The binder covers a stretch of beta strands and adjoining loops on a fimbrial-type adhesion domain-containing protein from Enterobacterales. This surface mixes hydrophobic side chains and exposed backbone with threonines, asparagines and several aspartates.

Target sequence: MTKYIISMLLLFSLPSLTYAKEIKTSVVTIYGKVLAKPCTIIPSNKVVDLGDIFTYKLNPYSDWVDFDITMTNCPNVTNNVSAVFSGDYNVANRYFINKGTSTNVGVQIRNKDNSVLIRSGDSINKKIGNVNNSTVIFNLSARVIKLNGPTSSGTLQSIINVTYTWA

The starting design is a helical minibinder of 75 residues: SALEANVEKLLAKLKAEDEEAYEQLKQYLDAYLENPDDKDLKEAFKRNAKQYKKLYKRHMRRKRREEGGEDDDDD

The predicted pose of the binder on its target:
């Protein structure tokens, strides 16, 4: 009994030597990151001048002032660009909050291409051509909106952050 | 001498009075000059040059009012 138990243990340890032949599959994990070159945004900081606005002309809106943000040198591997707008925003009455001194005024922004108001958190998506160094223009407009209550003379300033992503 | 010569004069004026507007307009000019056949860049440059010229003129009117006594003969 003891002799063939020892032989059986040696046979059991030997199968691992036959053995190693049975690595039938292996997993190779390859790490890499493919990075797309970003478009160039011009200007890097956009200032829009709404001009001097007389309070009596707010019924309740000023005229629209058109402006743009331009992206250039977009690589041909980038198919879409997204601009996401954010700022201090009153959702109920649909305006960006004035950080200036004038009372009871706010700022509205629209996508000029479709005349849709842009709210904080909204995005505009554009396709990029299949050509290297493509240009994309976001056509926008801004205006002043009169709120409830007396409007005072003063300054108007609204800060909108735009976050760009492209793929 | 066309659009580009007039914009170089505007850039010099902006650099003296409003460096932020100078830097913004210069970015549009540089992009247009690098790709002059891009009609979208040319139109963006032209529109923004007009807007920065208006901003400069408003700035200079405001500056003259703040200085007070010389607004009658100011160039």
């Amino acid at each position: 009994m003891t002799k063939y138990i020892i032989s059986m243990l040696l046979l059991f340890s030997l199968p691992s030597l036959t053995y190693a032949k049975e690595i039938k599959t292996s997993v190779v994990t390859i790490y890499g990151k493919v990075l797309a070159k970003p478009c160039t945004i011009i200007p890097s900081n956009k200032v829009v001048d709404l001009g001097d606005i007389f309070t009596y002309k707010l019924n309740p809106y000023s005229d629209w002032v058109d402006f743009d943000i331009t992206m250039t040198n977009c690589p041909n591997v980038t198919n879409n660009v997204s601009a996401v707008f954010s700022g201090d925003y009153n959702v109920a009455n649909r305006y960006f909050i004035n950080k200036g001194t004038s009372t009871n005024v706010g700022v509205q922004i629209r996508n000029k291409d479709n005349s849709v108001l842009i709210r904080s958190g909204d995005s505009i998506n554009k396709k990029i051509g299949n050509v290297n160094n493509s240009t994309v223009i976001f056509n926008l407009s801004a205006r002043v909106i009169k709120l409830n209550g007396p409007t005072s003379s003063g300054t108007l300033q609204s800060i909108i952050n735009v976050t760009y992503t492209w793929a | 001498s066309a659009l580009e010569a007039n914009v170089e004069k505007l850039l010099a004026k902006l650099k003296a009075e409003d460096e932020e507007a100078y830097e913004q307009l210069k970015q549009y000019l540089d992009a247009y000059l690098e790709n002059p056949d891009d009609k979208d860049l040319k139109e963006a440059f032209k529109r923004n040059a007009k807007q920065y010229k208006k901003l400069y003129k408003r700035h200079m009117r405001r500056k003259r009012r703040e200085e007070g006594g010389e607004d009658d003969d100011d160039d």

Nothing here comes from experiment: both the structures and the effects on binding are computed predictions. Every substitution is in the binder, and each mutant is built from and compared with the template, meaning the best design so far.

Problem: What happens when Y28S, in helix 2, is combined with D38S in the following loop?

Solution: Computed binding falls sharply, and the mutant cannot be placed reliably on the target. In the template, Tyr28 lies against target Ile42 and Pro43 and hydrogen-bonds to Lys46 and Asp68, while binder Asp38 bonds to target Thr135. Serine lacks tyrosine's ring and reach, a likely cause, although either substitution could contribute. Neither is kept.

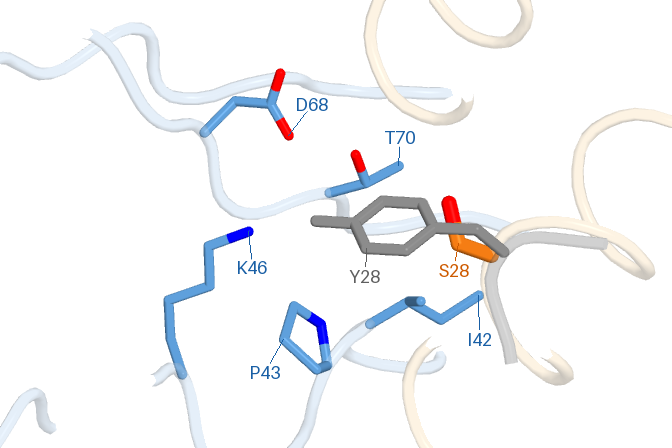
Y28S, with the old side chain gray, the new one orange, and target Ile42, Pro43, Lys46, Asp68 and Thr70 blue. In every panel, a dashed line is a polar contact in that particular model; a bond that most other predictions lack is treated as absent in the text.

Problem: How does helix 3 respond to A44E, R47K and R58E?

Solution: Computed binding goes down, so the template stays. Its Arg47 and Arg58 form salt bridges with target Asp68 and Asp49, respectively, and its Ala44 grazes target Asp68. The mutant's pose is uncertain, but glutamates placed near these aspartates would plausibly be repelled.

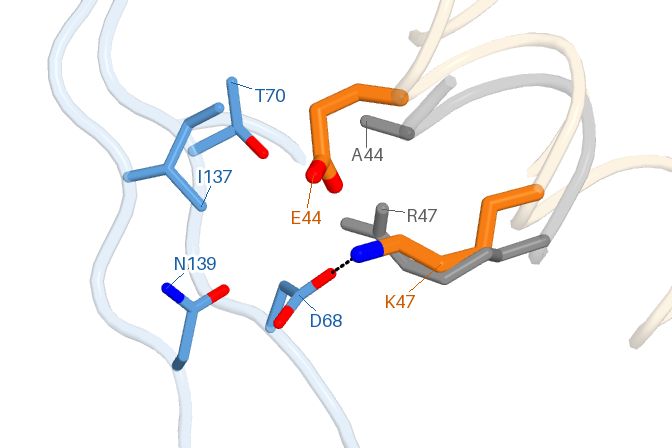
A44E and R47K beside target Asp68, Thr70, Ile137 and Asn139.

Problem: What do Q24E and Q27S in helix 2 do alongside Y52F in helix 3?

Solution: They lower computed binding and are discarded. Binder Gln24 normally hydrogen-bonds to the target backbone at Asn45 and Val47, as binder Gln27 does at Ser44, while binder Tyr52 only brushes target Lys46. No dependable pose emerges. Glutamate lacks glutamine's hydrogen-bond donor and serine is shorter, so those backbone bonds may suffer.

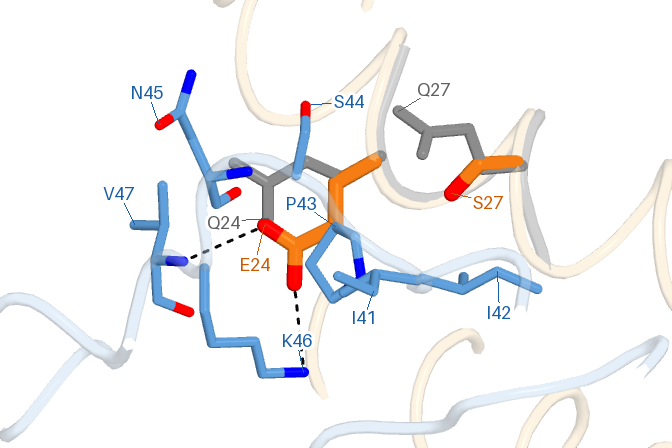
Q24E and Q27S along the target segment from Ile41 to Val47.

Problem: What follows from A31S in helix 2 with N48E and Q51N in helix 3?

Solution: A large drop in computed binding rules this mutant out, and its placement is unresolved. The template's Asn48 hydrogen-bonds to target Lys46 and Asp68, its Gln51 reaches the backbone of target Asp66, and its Ala31 skims target Ile42. A new negative charge beside Asp68 is a reasonable suspect, though it is not tested alone.

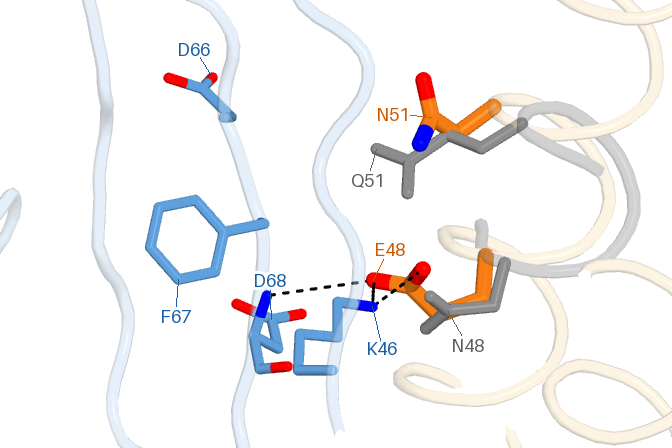
N48E and Q51N near target Lys46, Asp66, Phe67 and Asp68.

Problem: What does Q24Y do by itself?

Solution: Computed binding goes down steeply, leaving no trustworthy pose, and glutamine stays. Binder Gln24 fits against target Pro43 and Val47 while bonding to the nearby backbone. Its slim amide can both donate and accept hydrogen bonds, in a geometry that a bulky tyrosine probably cannot reproduce.

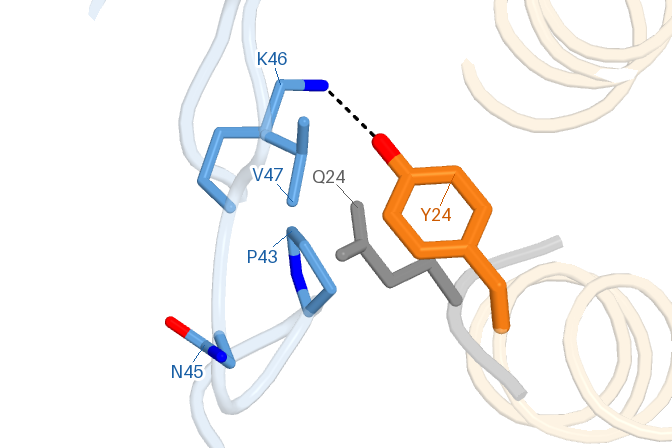
Q24Y with target Pro43, Asn45, Lys46 and Val47.

Problem: Does shortening an acidic side chain in helix 2, through E19D, make a difference?

Solution: Computed binding is essentially unchanged, and the template stands. Neither glutamate nor aspartate makes lasting contact with the target here, and the charge is preserved.

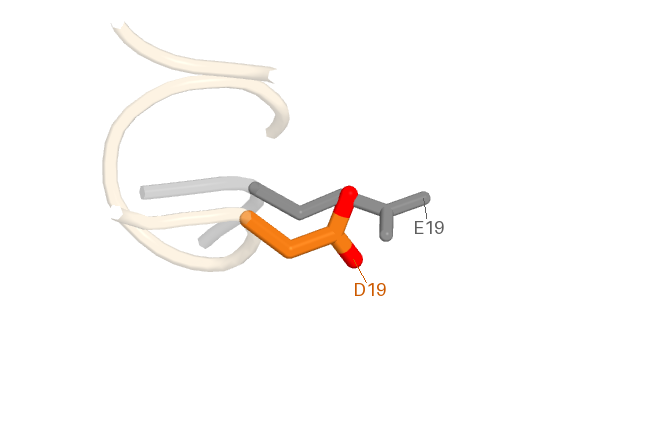
E19D, with no target residue near enough to draw.

Problem: What about K9R and K13L in helix 1?

Solution: Computed binding holds level. Neither position engages the target before or after, which may be why losing a positive charge matters so little. The substitutions are not carried forward.

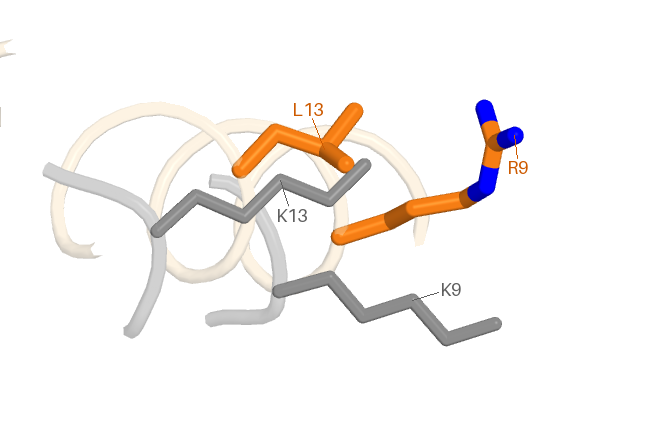
K9R and K13L, with no target residue close by.

Problem: How does the design fare with D38N in the loop and F45L in helix 3?

Solution: There is no appreciable shift in computed binding, so the template is retained. Binder Asn38 hydrogen-bonds to target Thr135 just as aspartate does, suggesting that this contact needs no charge. Binder position 45 has no persistent target partner with either side chain.

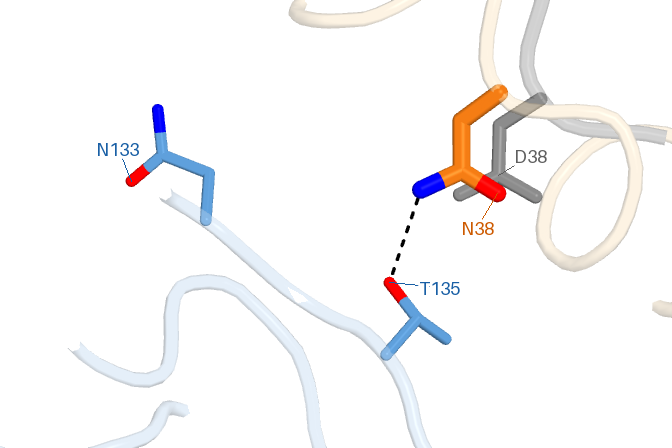
D38N next to target Asn133 and Thr135.

Problem: What is the effect of E20V in helix 2 plus L41Y and R62K in helix 3?

Solution: Computed binding plunges, and the mutant is dropped. In the template, Glu20 rests on target Val47, Leu41 rests on target Thr135, and Arg62 pairs with target Asp52. Tyrosine might crowd the space that leucine fills, but without a credible pose the cause remains open.

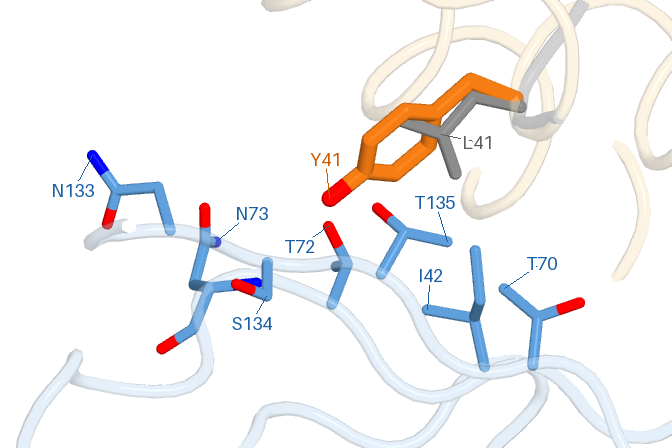
L41Y overlaid on the template's pose, near target Ile42, Thr70, Thr72 and Thr135.

Problem: What if binder position 20 alone changes, through E20Y?

Solution: Computed binding stays about where it is. Binder Tyr20 preserves the packing against target Val47, and also touches target Asn45 and hydrogen-bonds to its backbone. These added contacts bring no clear predicted benefit, so the template keeps glutamate.

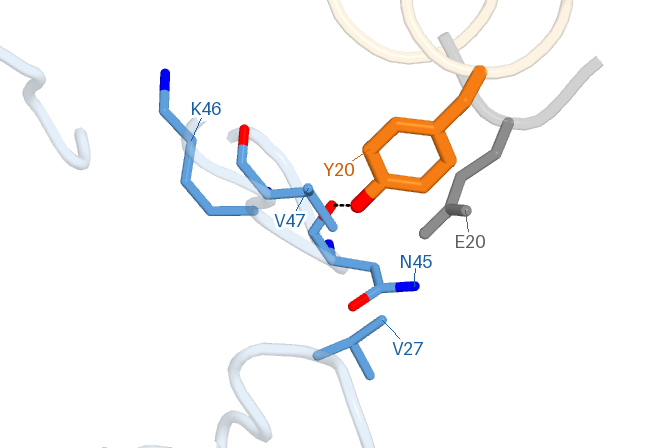
E20Y beside target Asn45, Lys46 and Val47.

Problem: What comes of combining loop substitutions N35Q and D38N with L55Y in helix 3?

Solution: Computed binding goes up, and this mutant becomes the template. The longer Gln35 turns a glancing contact with target Asn73 into a hydrogen bond, and binder Tyr55 settles against target Asp49, which leucine hardly reaches. Binder Asn38 maintains the bond to target Thr135.

Elsewhere, binder Gln24 gains packing with target Asn45, and binder Arg62 and Arg65 gain salt bridges to target Asp49 and Asp52, respectively. Since D38N appears in an earlier neutral mutant, the other substitutions are likelier contributors, but their effects cannot be separated.

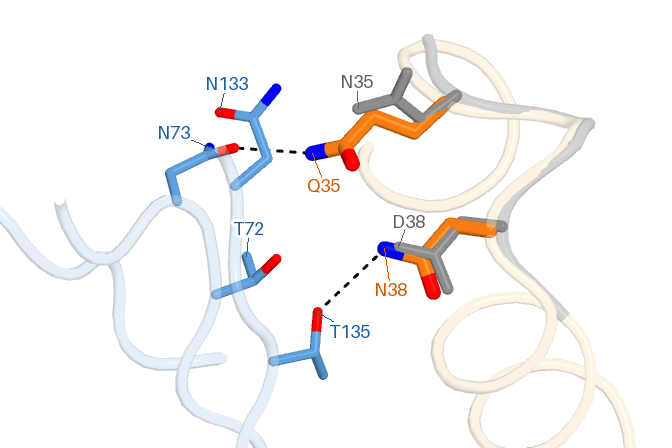
D38N and N35Q near target Thr72, Asn73, Asn133 and Thr135, with the old binder overlaid on the new pose.

Problem: How do Q51A in helix 3 and D75W at the C-terminus play out?

Solution: They leave computed binding much the same and are not adopted. Alanine gives up the hydrogen bond from binder Gln51 to the backbone of target Asp66, while binder Arg58 picks up packing with target Asp52. The terminal residue makes no stable contact in either form. The lost bond therefore seems dispensable or compensated.

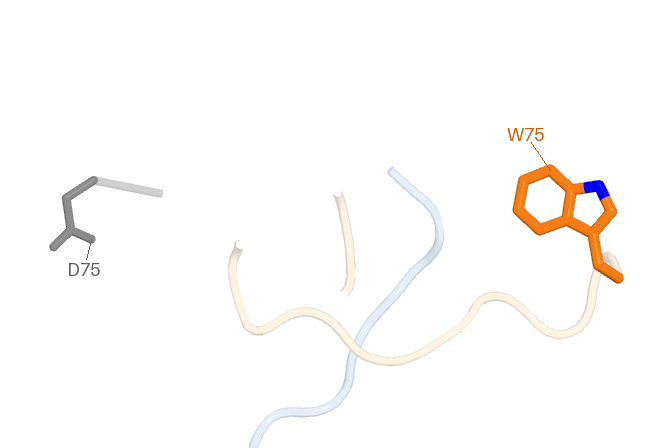
D75W, with no target residue within drawing range.

Problem: What happens when D40L puts a hydrophobic side chain near the start of helix 3?

Solution: Computed binding rises, and Leu40 joins the template. Aspartate lies against target Thr135, whereas leucine also reaches target Ile137. Threonine's methyl group and isoleucine's hydrocarbon chain probably suit a nonpolar neighbor better than a charged one. Farther along the helix, binder Arg61 replaces Arg65 in a salt bridge to target Asp52.

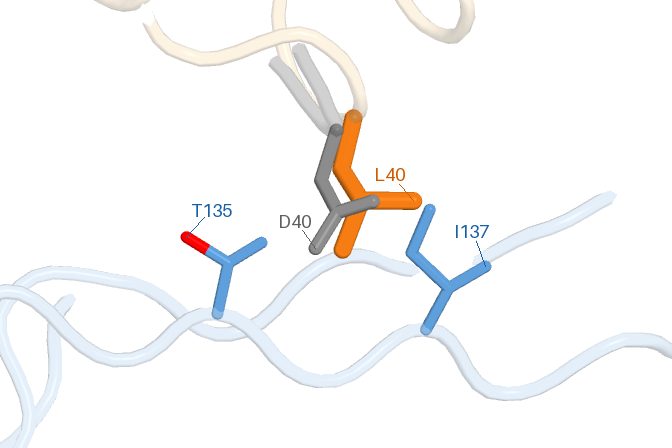
D40L with target Thr135 and Ile137.

Problem: Where does pairing Q24K with L40M lead?

Solution: Computed binding goes down a long way, and both are rejected. Binder Met40 still covers target Thr135 and Ile137. Binder Lys24, however, loses glutamine's backbone hydrogen bonds and its packing with target Lys46 and Val47. The bridge from binder Arg61 to target Asp52 also disappears, as does the bond from binder Arg62 to target Gly51. Taken with Q24Y, this points toward position 24, without clearing methionine.

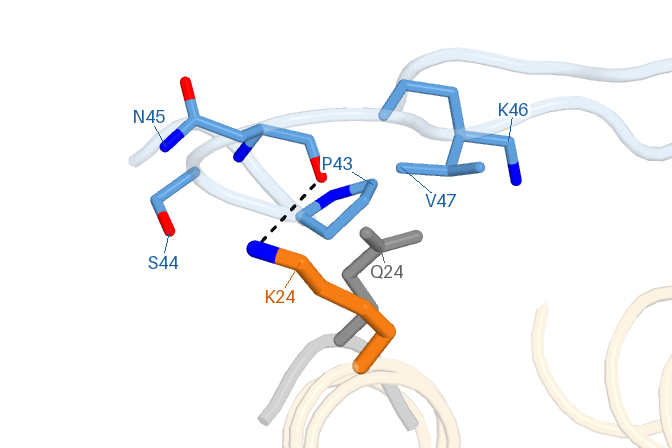
Q24K along target residues Pro43 through Val47.

Problem: What results from Q27L in helix 2 and R47N in helix 3?

Solution: The pair brings computed binding down, so the template is unchanged. Binder Leu27 cannot make glutamine's hydrogen bonds to target Ser44 and only grazes target Ile42 and Pro43. Binder Asn47, short and neutral, loses the salt bridge to target Asp68. Binder Gln24 also loses its bond to the backbone of target Val47. Any of these losses could contribute.

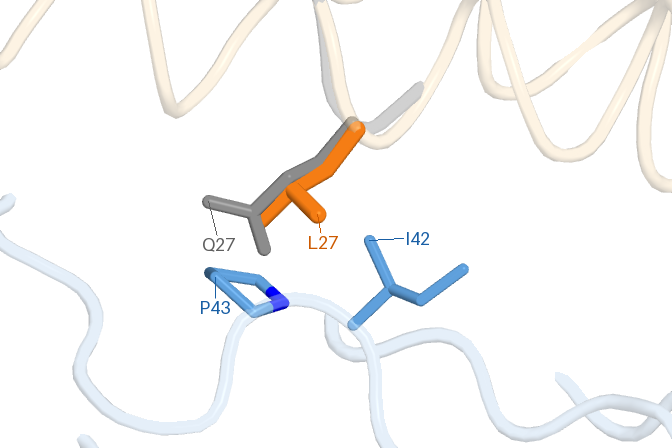
Q27L near target Ile42 and Pro43, with the old binder overlaid on the new pose.

Problem: How does helix 2 respond to E20Q together with L29Y?

Solution: Computed binding goes up, making this the template. Binder Gln20 lies against target Val47 as glutamate does, and position 29 has no lasting target contact with either side chain. Binder Leu41 gains packing with target Thr72. Removing a negative charge near an acidic surface may help, but the contacts do not clearly explain the gain.

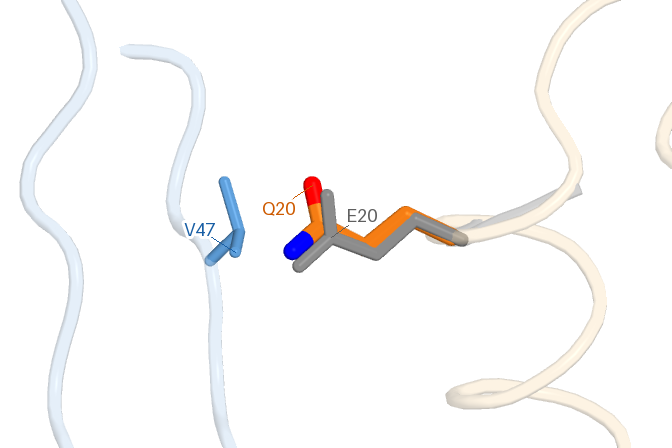
E20Q beside target Val47, with the old binder overlaid on the new pose.

Problem: What does E23S, which removes another acid from helix 2, do?

Solution: Computed binding scarcely moves, and the substitution is left out. Neither side chain holds a target contact, and shedding negative charge is apparently not enough at this position.

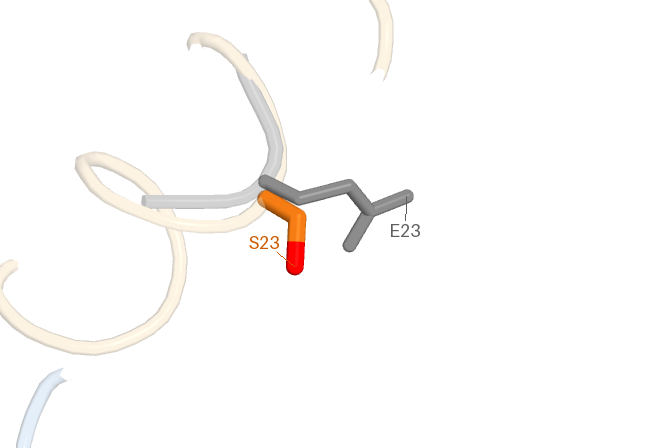
E23S, with no target residue close enough to show.

The best design overall carries E20Q, L29Y, N35Q, D38N, D40L and L55Y. Its computed binding is far above that of the start, and its interface is predicted with confidence.

Final sequence: SALEANVEKLLAKLKAEDEQAYEQLKQYYDAYLEQPDNKLLKEAFKRNAKQYKKYYKRHMRRKRREEGGEDDDDD

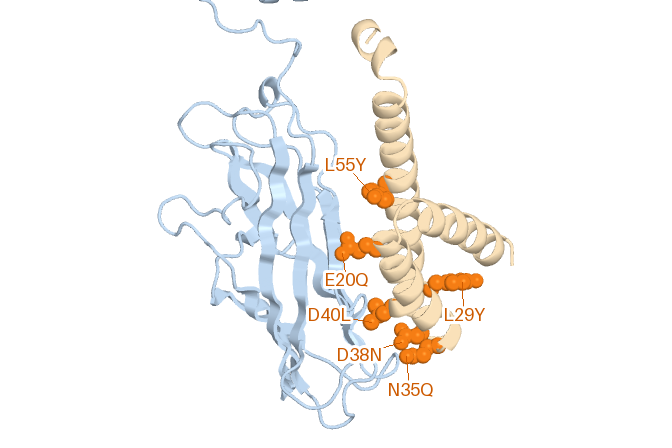
The final complex, with the target pale blue, the binder pale orange, and side chains that differ from the start as orange spheres.

The predictions favor a binder whose helix 2 meets the target segment from Ile42 to Val47 with both packing and hydrogen bonds. The evidence is clearest for glutamine at binder position 24, while combined substitutions also support Gln27 and Tyr28. Along helix 3, the favored design matches the target's acids with positive or neutral polar groups: binder Arg47 and Asn48 face target Asp68, and binder Arg58, Arg61 and Arg62 face the patch formed by target Asp49 and Asp52.

Leucine at binder position 40, against target Thr135 and Ile137, is the one predicted gain traced to a single substitution. Binder Leu41 and Tyr55 supply further packing, and amides at positions 35 and 38 bond to target Asn73 and Thr135. The predictions argue against replacing binder Gln24 and, less directly, against shrinking Tyr28, enlarging Leu41, or placing acidic side chains opposite the target's aspartates.